# Side-chain replacements in a minibinder against an Aspergillus adenosine deaminase domain-containing protein

A glutamate sits between a valine and a methionine on a short target strand, placing a negative charge just where the binder pairs its own backbone. The target is an adenosine deaminase domain-containing protein from Aspergillus, possibly a single domain of it, and the binder has 73 residues.

Target sequence: MSSSNAVLANATIREYRDLIRNQDDEFIKQMPKVEMHVHIEGTMTPELRWPLAVRHRIPIPNPRTGKYCRDLSELKGLYDLLDDLEQGGVEGGMLRFFELYYGGFDVLRDEEDFYLLAMNYFQRAARMNIRYCEPFFDPQGHTRRGVSLDTVMKGLQRAQLEAAEKLNACTETSISEHIG

Starting binder: MVSLEELRRRLERAWKALAREDGLNPDSVTVEAEEIPAAESGRGPFLKVTVRRRSTGQVRELVVSHEYYGRLR

Predicted structure:
Amino acid sequence: MSSSNAVLANATIREYRDLIRNQDDEFIKQMPKVEMHVHIEGTMTPELRWPLAVRHRIPIPNPRTGKYCRDLSELKGLYDLLDDLEQGGVEGGMLRFFELYYGGFDVLRDEEDFYLLAMNYFQRAARMNIRYCEPFFDPQGHTRRGVSLDTVMKGLQRAQLEAAEKLNACTETSISEHIG
Amino acid sequence: MVSLEELRRRLERAWKALAREDGLNPDSVTVEAEEIPAAESGRGPFLKVTVRRRSTGQVRELVVSHEYYGRLR
């Protein structure tokens, strides 16, 4: 019995574990949930941030290289690095989660950006059957960069109304300012 | 009979799958679950779910009526 047979057996076991791990748990997904509060800017994903950055021609700094991110894969790499929890993350000291969080504000400029941000969250909330949510936003983070509160609210409220109507998600929502 | 820890693991798997679909590192997602006992008012018990996602700076708190996951028992 060779090591090749042991390798094949291990690959088969790993394949079965992957199948089980990927099974949807429909009951967990469909349990009605209430989300107490969420900082809406913190729901930004690299897949949303990158096209917004491209649209606004806003380069995203890469603190690991001292240059700008060249593509979405590099941006995702920054998010992965920040999320490395093993032994405190080898490069955790180079990138603080607040730098990624507030850096995401750079791509939120017009009403459409805030609409897309909130819809990105509401679509994910719908997949987990969140019936009520309390999104918060940081008004000073936007006004200090010349984005009016009216612009922020119009985008967020349009998304709220559309999500309630089309997604049946967060049908009761309280959008509020987080005053630091 | 589903234990609180088994329910926590199922919740964590679901939130990790969601993260993966959004291009976020699923290992950045952790879930804690805590039963909040019934109050004297007759409300509850509840399941408090805390989802942590370091990539977005979010700590999310959700509440689920305990009676919904009684179907897991």

All structures and binding outcomes here are computed predictions, with no experiment behind them.

At the start, the binder's third strand pairs with target Val34 and Met36, on either side of that glutamate, Glu35. Its first helix meets target Ile28, Arg124, Arg127 and Met128, and its second meets target Phe27 and Pro32. Each variant is compared with its parent, the best design so far.

## D22N and T56Q

Against the target, this variant is predicted to perform far worse than the parent. Binder Asp22, on the first helix, forms salt bridges with target Arg124 and Arg127, while loop residue Thr56 has no stable contact. The variant cannot be placed reliably. Asparagine keeps the shape of aspartate without its charge, a plausible cause, although Gln56 may contribute. The parent stays.

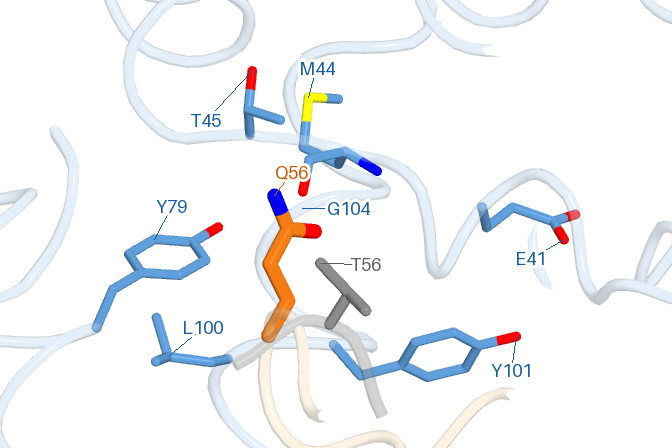
T56Q, overlaid on the parent's pose near target Met44, Tyr79 and Leu100, with the old side chain gray, the new one orange and target residues blue. Throughout, dashed lines are the polar contacts of just the one model drawn; the text counts only contacts that most of the models share.

## L11F and V63A

The modeled complex suggests that this pair greatly tightens binding. On the binder's first helix, Leu11 touches target Ile28, and the larger Phe11 reaches Met31 as well. On the third strand, Ala63 keeps the backbone hydrogen bond to target Val34 but gives up valine's contact with Met36. Binder Leu18 and Thr56 also gain contacts with target Met128 and Tyr79, respectively. Fuller coverage of the hydrophobic patch may explain the gain, though neither replacement is tested alone. Both are carried forward.

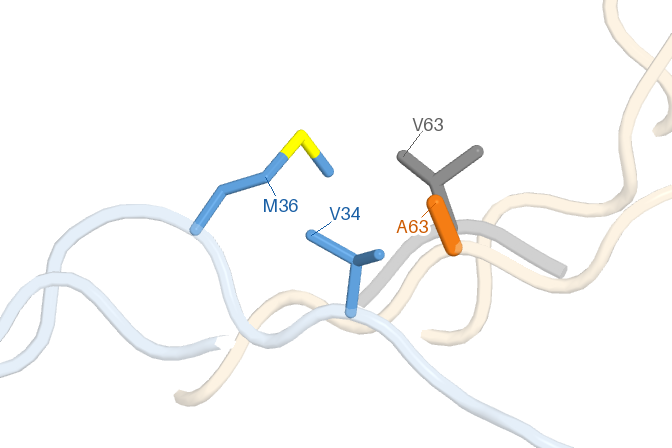
V63A beside target Val34 and Met36.

## T56L and L62N

Versus the parent, this variant is predicted to be much the weaker binder. In the parent, loop residue Thr56 rests against target Tyr79, and strand residue Leu62 against target Glu35 and Ile130. No dependable pose emerges for the variant. A polar amide would substitute poorly for leucine against isoleucine, but the bulkier Leu56 could also interfere. Neither replacement is kept.

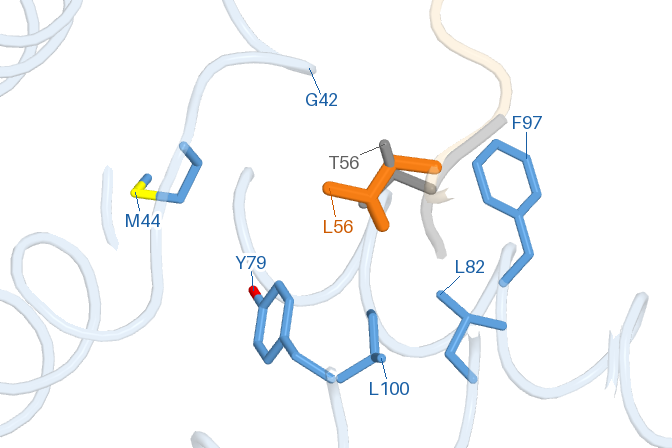
T56L among target Met44, Tyr79, Leu82 and Phe97.

## D22H and R54L

Introduced into the parent, these replacements produce a large loss in predicted binding. Binder Asp22 pairs with target Arg124 and Arg127, whereas loop residue Arg54 only grazes target Asp83. The variant's placement is too uncertain to describe new contacts. Because histidine offers the arginines no negative charge, position 22 is the likelier source of the loss. The pair is dropped.

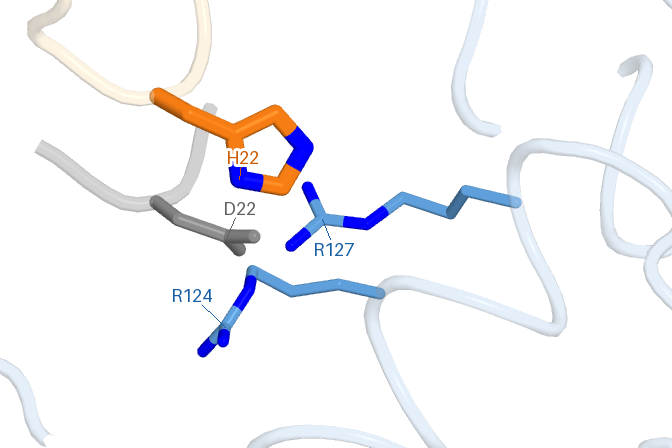
D22H with target Arg124 and Arg127.

## F46Y and R60Q

As far as predicted binding goes, this pair is beneficial. Binder position 46, on the second strand, makes no lasting target contact with either ring. On the third strand, Gln60 still lies against target Glu35, with a hydrogen bond in place of arginine's salt bridge. Binder Arg10 also loses its salt bridge to target Asp25. These contacts do not explain the improvement, but they suggest that Glu35 accepts a neutral partner. Both replacements enter the parent.

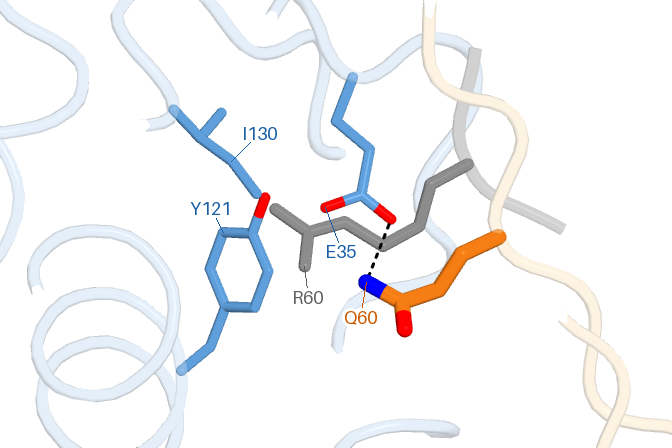
R60Q with target Glu35, Tyr121 and Ile130.

## M1S and L7W

This form performs worse than the parent in the prediction. The binder's first residue has no stable contact before or after. On the first helix, Leu7 only brushes target Ile28, while Trp7 spreads across Phe27, Ile28 and Met31. Binder Glu61 also adds a backbone hydrogen bond to target His37. The added contacts leave the loss unexplained, and show that touching more of the target need not improve a design. The parent is retained.

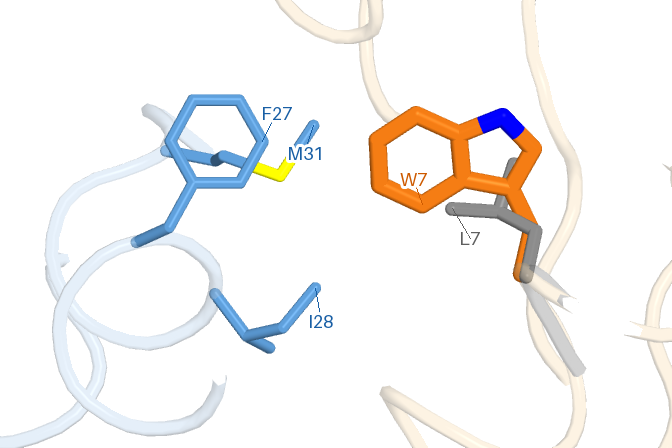
L7W beside target Phe27, Ile28 and Met31.

## R13S and Y69V

The model suggests that these replacements greatly loosen binding. Arg13, on the binder's first helix, forms a salt bridge with target Asp25, which the short Ser13 scarcely reaches. On the second helix, Val69 loses tyrosine's contact with target Met31. Binder Leu18 also parts from target Arg127, and binder Arg54 from target Leu85. Each replacement shortens a contacting side chain, so either or both could be responsible. Both are discarded.

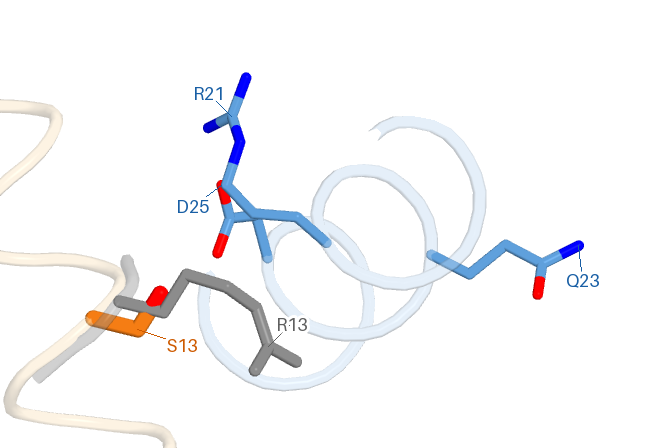
R13S near target Arg21, Gln23 and Asp25.

## F11H

The F11H variant is expected to be a far weaker binder than the parent. Binder Phe11 lies against target Ile28 and Met31. With histidine, the binder takes a different pose, in which His11 contacts target Val34 and Met36 and hydrogen bonds to the Val34 backbone. This single replacement suggests that a ring alone is insufficient: the polar imidazole probably suits the Ile28 patch less well than a hydrophobic side chain does. Phe11 stays.

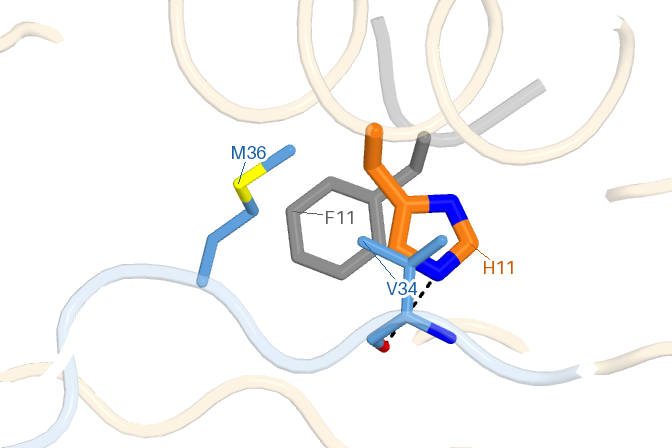
F11H with target Val34 and Met36, the parent overlaid on the new pose.

## S28V

Placed in the parent, S28V produces essentially no net change in computed binding. This binder loop position exchanges contact with target Leu81 for contact with Asp80 and Leu82. Binder Ser55 gains a hydrogen bond to the backbone of target Tyr79, while binder Arg54 leaves target Leu85. The loops appear to trade contacts of similar worth, and the replacement is not adopted.

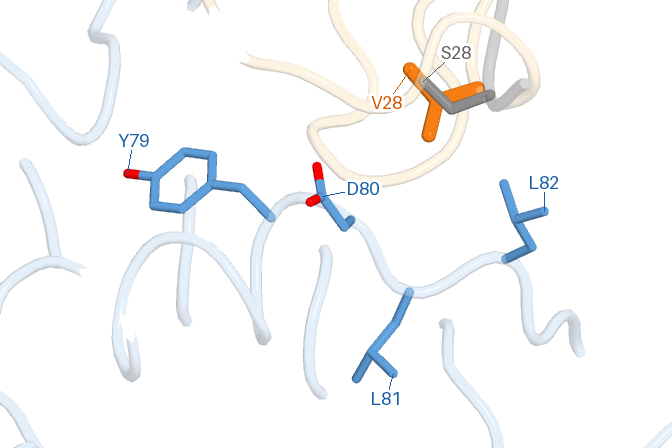
S28V near target Tyr79, Asp80, Leu81 and Leu82.

## E61I

For modeled binding to the target, E61I is beneficial. Glu61, on the binder's third strand, pairs its backbone with target Met36. Ile61 extends that pairing to target His37 and also rests against it. In the loops, binder Asn25 gains backbone-mediated hydrogen bonds with target Asp80, and binder Arg54 trades target Leu85 for a salt bridge with Glu86. Isoleucine is β-branched and favors extended backbones, so it may steady the strand while supplying nonpolar surface. This variant becomes the parent.

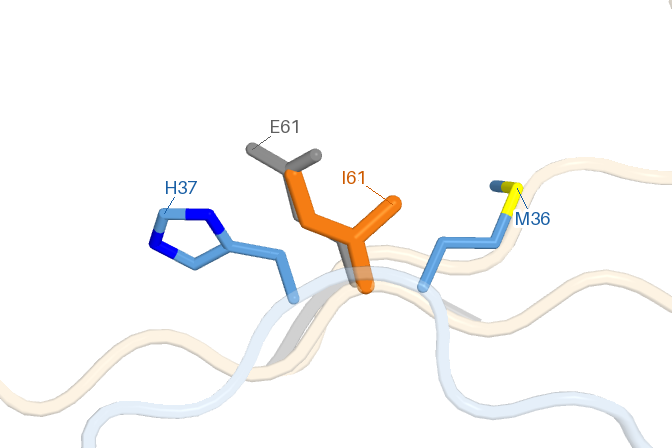
E61I alongside target Met36 and His37.

## Q60F

Against the target, the Q60F form is predicted to fare far worse than the parent. Binder Gln60 hydrogen bonds to target Glu35, and with phenylalanine there the model finds no trustworthy arrangement. Both arginine and glutamine can donate hydrogen bonds to a carboxylate. A bulky phenyl ring cannot, and may crowd Glu35 while leaving it unpaired. Gln60 is kept.

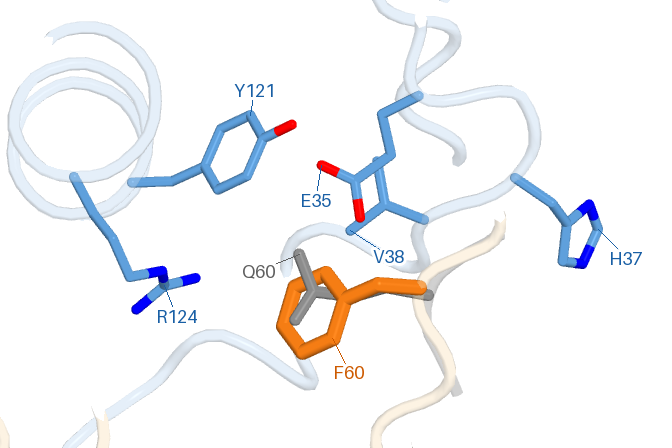
Q60F among target Glu35, His37, Val38 and Tyr121.

## D22F and A63I

The modeled complex points to much looser binding for this pair. Binder Phe22 lies against target Arg124 and Arg127 but lacks aspartate's salt bridge to Arg127. Binder Ile63 keeps the backbone bond to target Val34, yet loses the Met36 contact that alanine makes in this parent. Despite some new contacts elsewhere, the binder also loses its hydrogen bonds with target Asp80 and its salt bridge with Glu86. Lost charge, added bulk on the strand, or both may be responsible. The parent stands.

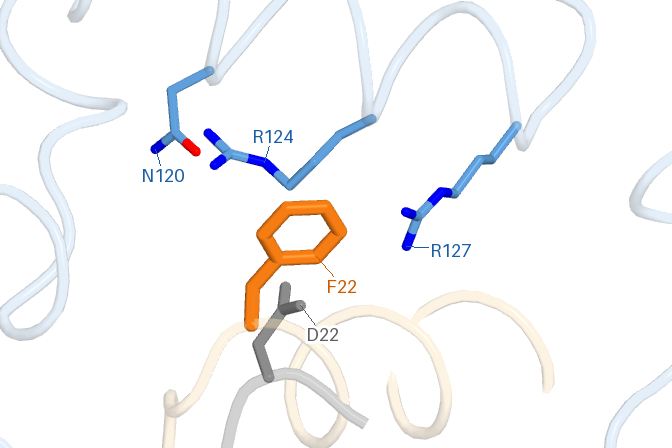
D22F near target Asn120, Arg124 and Arg127.

## L18Q and R54N

Versus the parent, this variant is predicted to be about an equally good binder. On the first helix, Leu18 touches target Arg127 and Met128. Gln18 keeps the Met128 contact and meets target Arg124, hydrogen bonding to its backbone. Binder Asn54 gives up the loop's salt bridge with target Glu86. Either that bridge is worth little or the new contacts offset it. Neither replacement is carried forward.

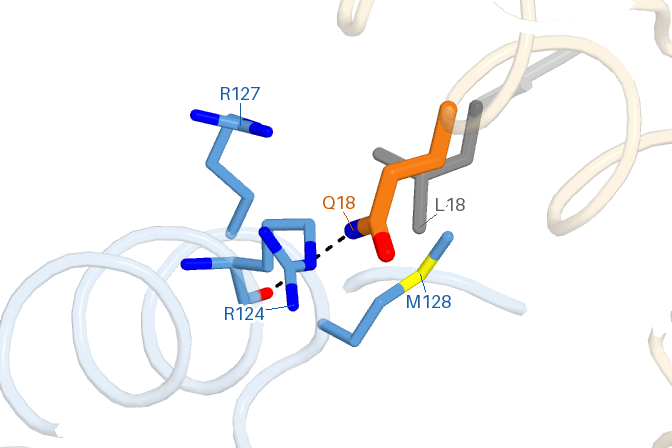
L18Q with target Arg124, Arg127 and Met128.

## L24I and D27A

Introduced together, these loop replacements leave predicted binding about the same. Binder Ile24 touches target Thr45, where leucine touches Pro46, and binder Ala27 loses a glancing contact with target Leu82. Binder Gln60 adds contact with target Val38. This loop appears tolerant of modest changes. The parent remains as it is.

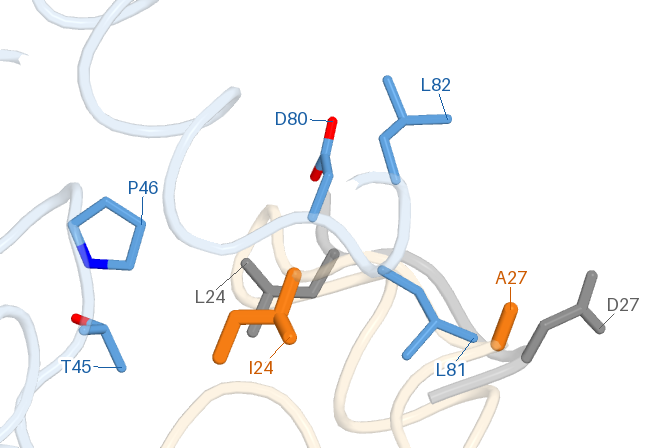
L24I and D27A near target Thr45, Pro46, Asp80 and Leu82.

## N25S and I61V

As far as computed binding goes, this pair is detrimental. Binder Ser25 hardly reaches target Asp80, losing the hydrogen bonds seen with asparagine. Binder Val61 pairs with and touches target Met36 but no longer engages His37. Binder Leu62 also loses target Ile130, while Ser55 settles against target Tyr79. Valine is β-branched too, so any cost at position 61 may reflect its shorter reach, but the loop change could equally account for the result. Both are set aside.

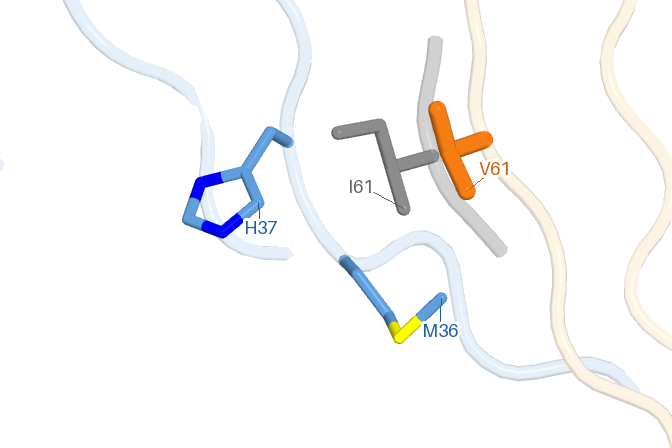
I61V alongside target Met36 and His37.

## L18R and Y68F

This form is predicted to perform worse than the parent. Binder Arg18 keeps contact with target Met128 but loses Arg127. On the second helix, Phe68 keeps target Pro32 but loses Met31. Binder Arg10 gains contact with target Asp24. Since neutral glutamine appears tolerated at position 18, a positive charge near the target's arginines may be the difficulty, although the missing tyrosine hydroxyl could also matter. Neither replacement is kept.

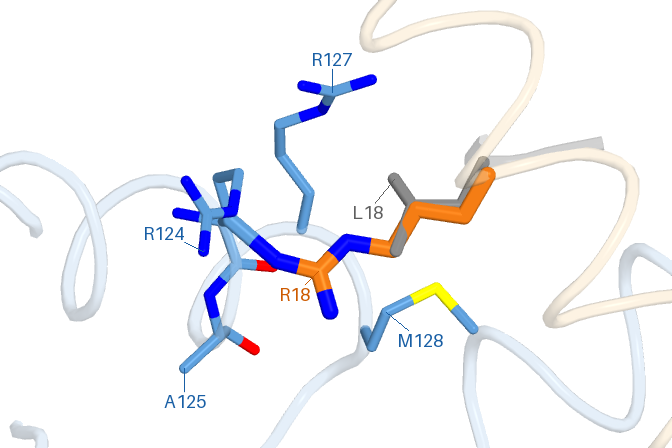
L18R among target Arg124, Ala125, Arg127 and Met128.

## F11H and S55D

The model suggests that this pair loosens binding sharply. Binder His11 touches target Ile28 but not Met31. In the binder loop, Asp55 lies against target Tyr79 without serine's hydrogen bond to its backbone. Binder Trp15 and Val64 lose target Lys33, which binder Leu62 picks up, and the backbone of binder Asn25 loses its bond to target Asp80. F11H alone gives a large predicted loss in an earlier parent, so it may suffice here, leaving the effect of S55D unknown. The parent is retained.

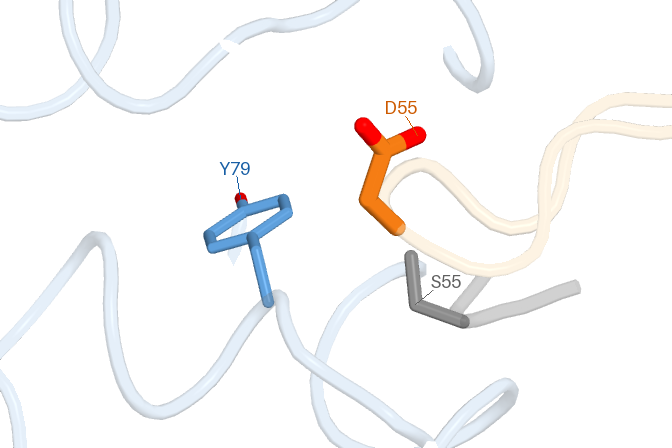
S55D beside target Tyr79, the parent overlaid on the new pose.

## L62A and Y68K

This variant is expected to bind far more weakly than the parent. Binder Leu62 covers target Glu35 and Ile130, and binder Tyr68 covers target Met31 and Pro32. No reliable complex is obtained after the change. Alanine removes most of one side chain and lisine-like bulk is no substitute for the other's ring, since Lys68 brings charge to a nonpolar patch. Either could plausibly undermine the interface, and both are discarded.

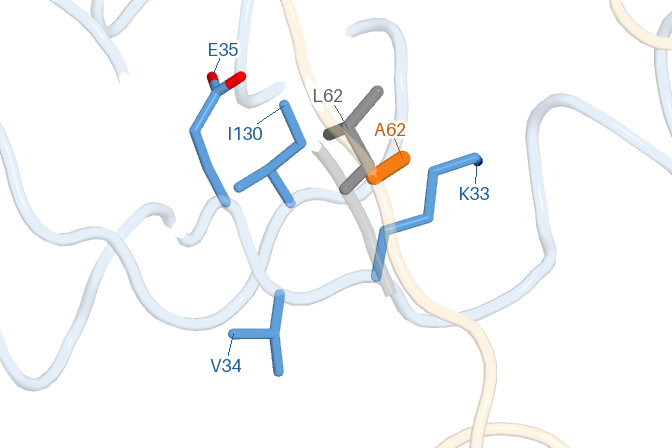
L62A, overlaid on the parent's pose, with target Lys33, Val34, Glu35 and Ile130.

## The design with L11F, F46Y, R60Q, E61I and V63A

The best design of the series carries these five replacements. It is predicted to bind far better than the start, and its interface is modeled with confidence.

Final binder: MVSLEELRRRFERAWKALAREDGLNPDSVTVEAEEIPAAESGRGPYLKVTVRRRSTGQVQILAVSHEYYGRLR

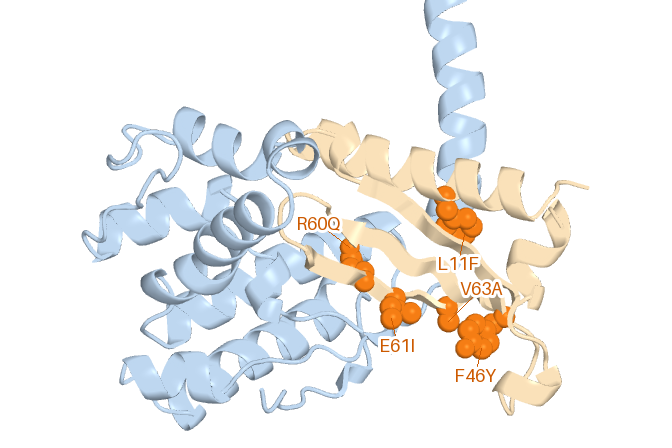
The whole final complex, with the target pale blue, the binder pale orange and side chains that differ from the start as orange spheres.

## What this target wants from a binder

The predictions favor a binder strand paired with target Val34, Met36 and His37. On that strand, position 60 is best served by a hydrogen-bond donor for target Glu35, such as glutamine, and position 61 by isoleucine. Leucine at 62, against target Ile130, and a small residue at 63 also appear favorable, though that evidence comes from paired replacements.

Around the strand, the models favor hydrophobic cover for target Phe27, Ile28, Met31 and Pro32, supplied by binder Phe11, Tyr68, Tyr69 and Leu72. They also appear to favor complementary charges, with binder Asp22 facing target Arg124 and Arg127, and binder Arg13 facing target Asp25. Every variant lacking Asp22 fares far worse, although each carries a second replacement. Binder loop positions 24, 27 and 28 tolerate the changes tried.

The predictions argue most directly against histidine at binder position 11 and phenylalanine at 60. More tentatively, they argue against losing the acid at 22, placing a positive charge at 18, or making 62 small or polar.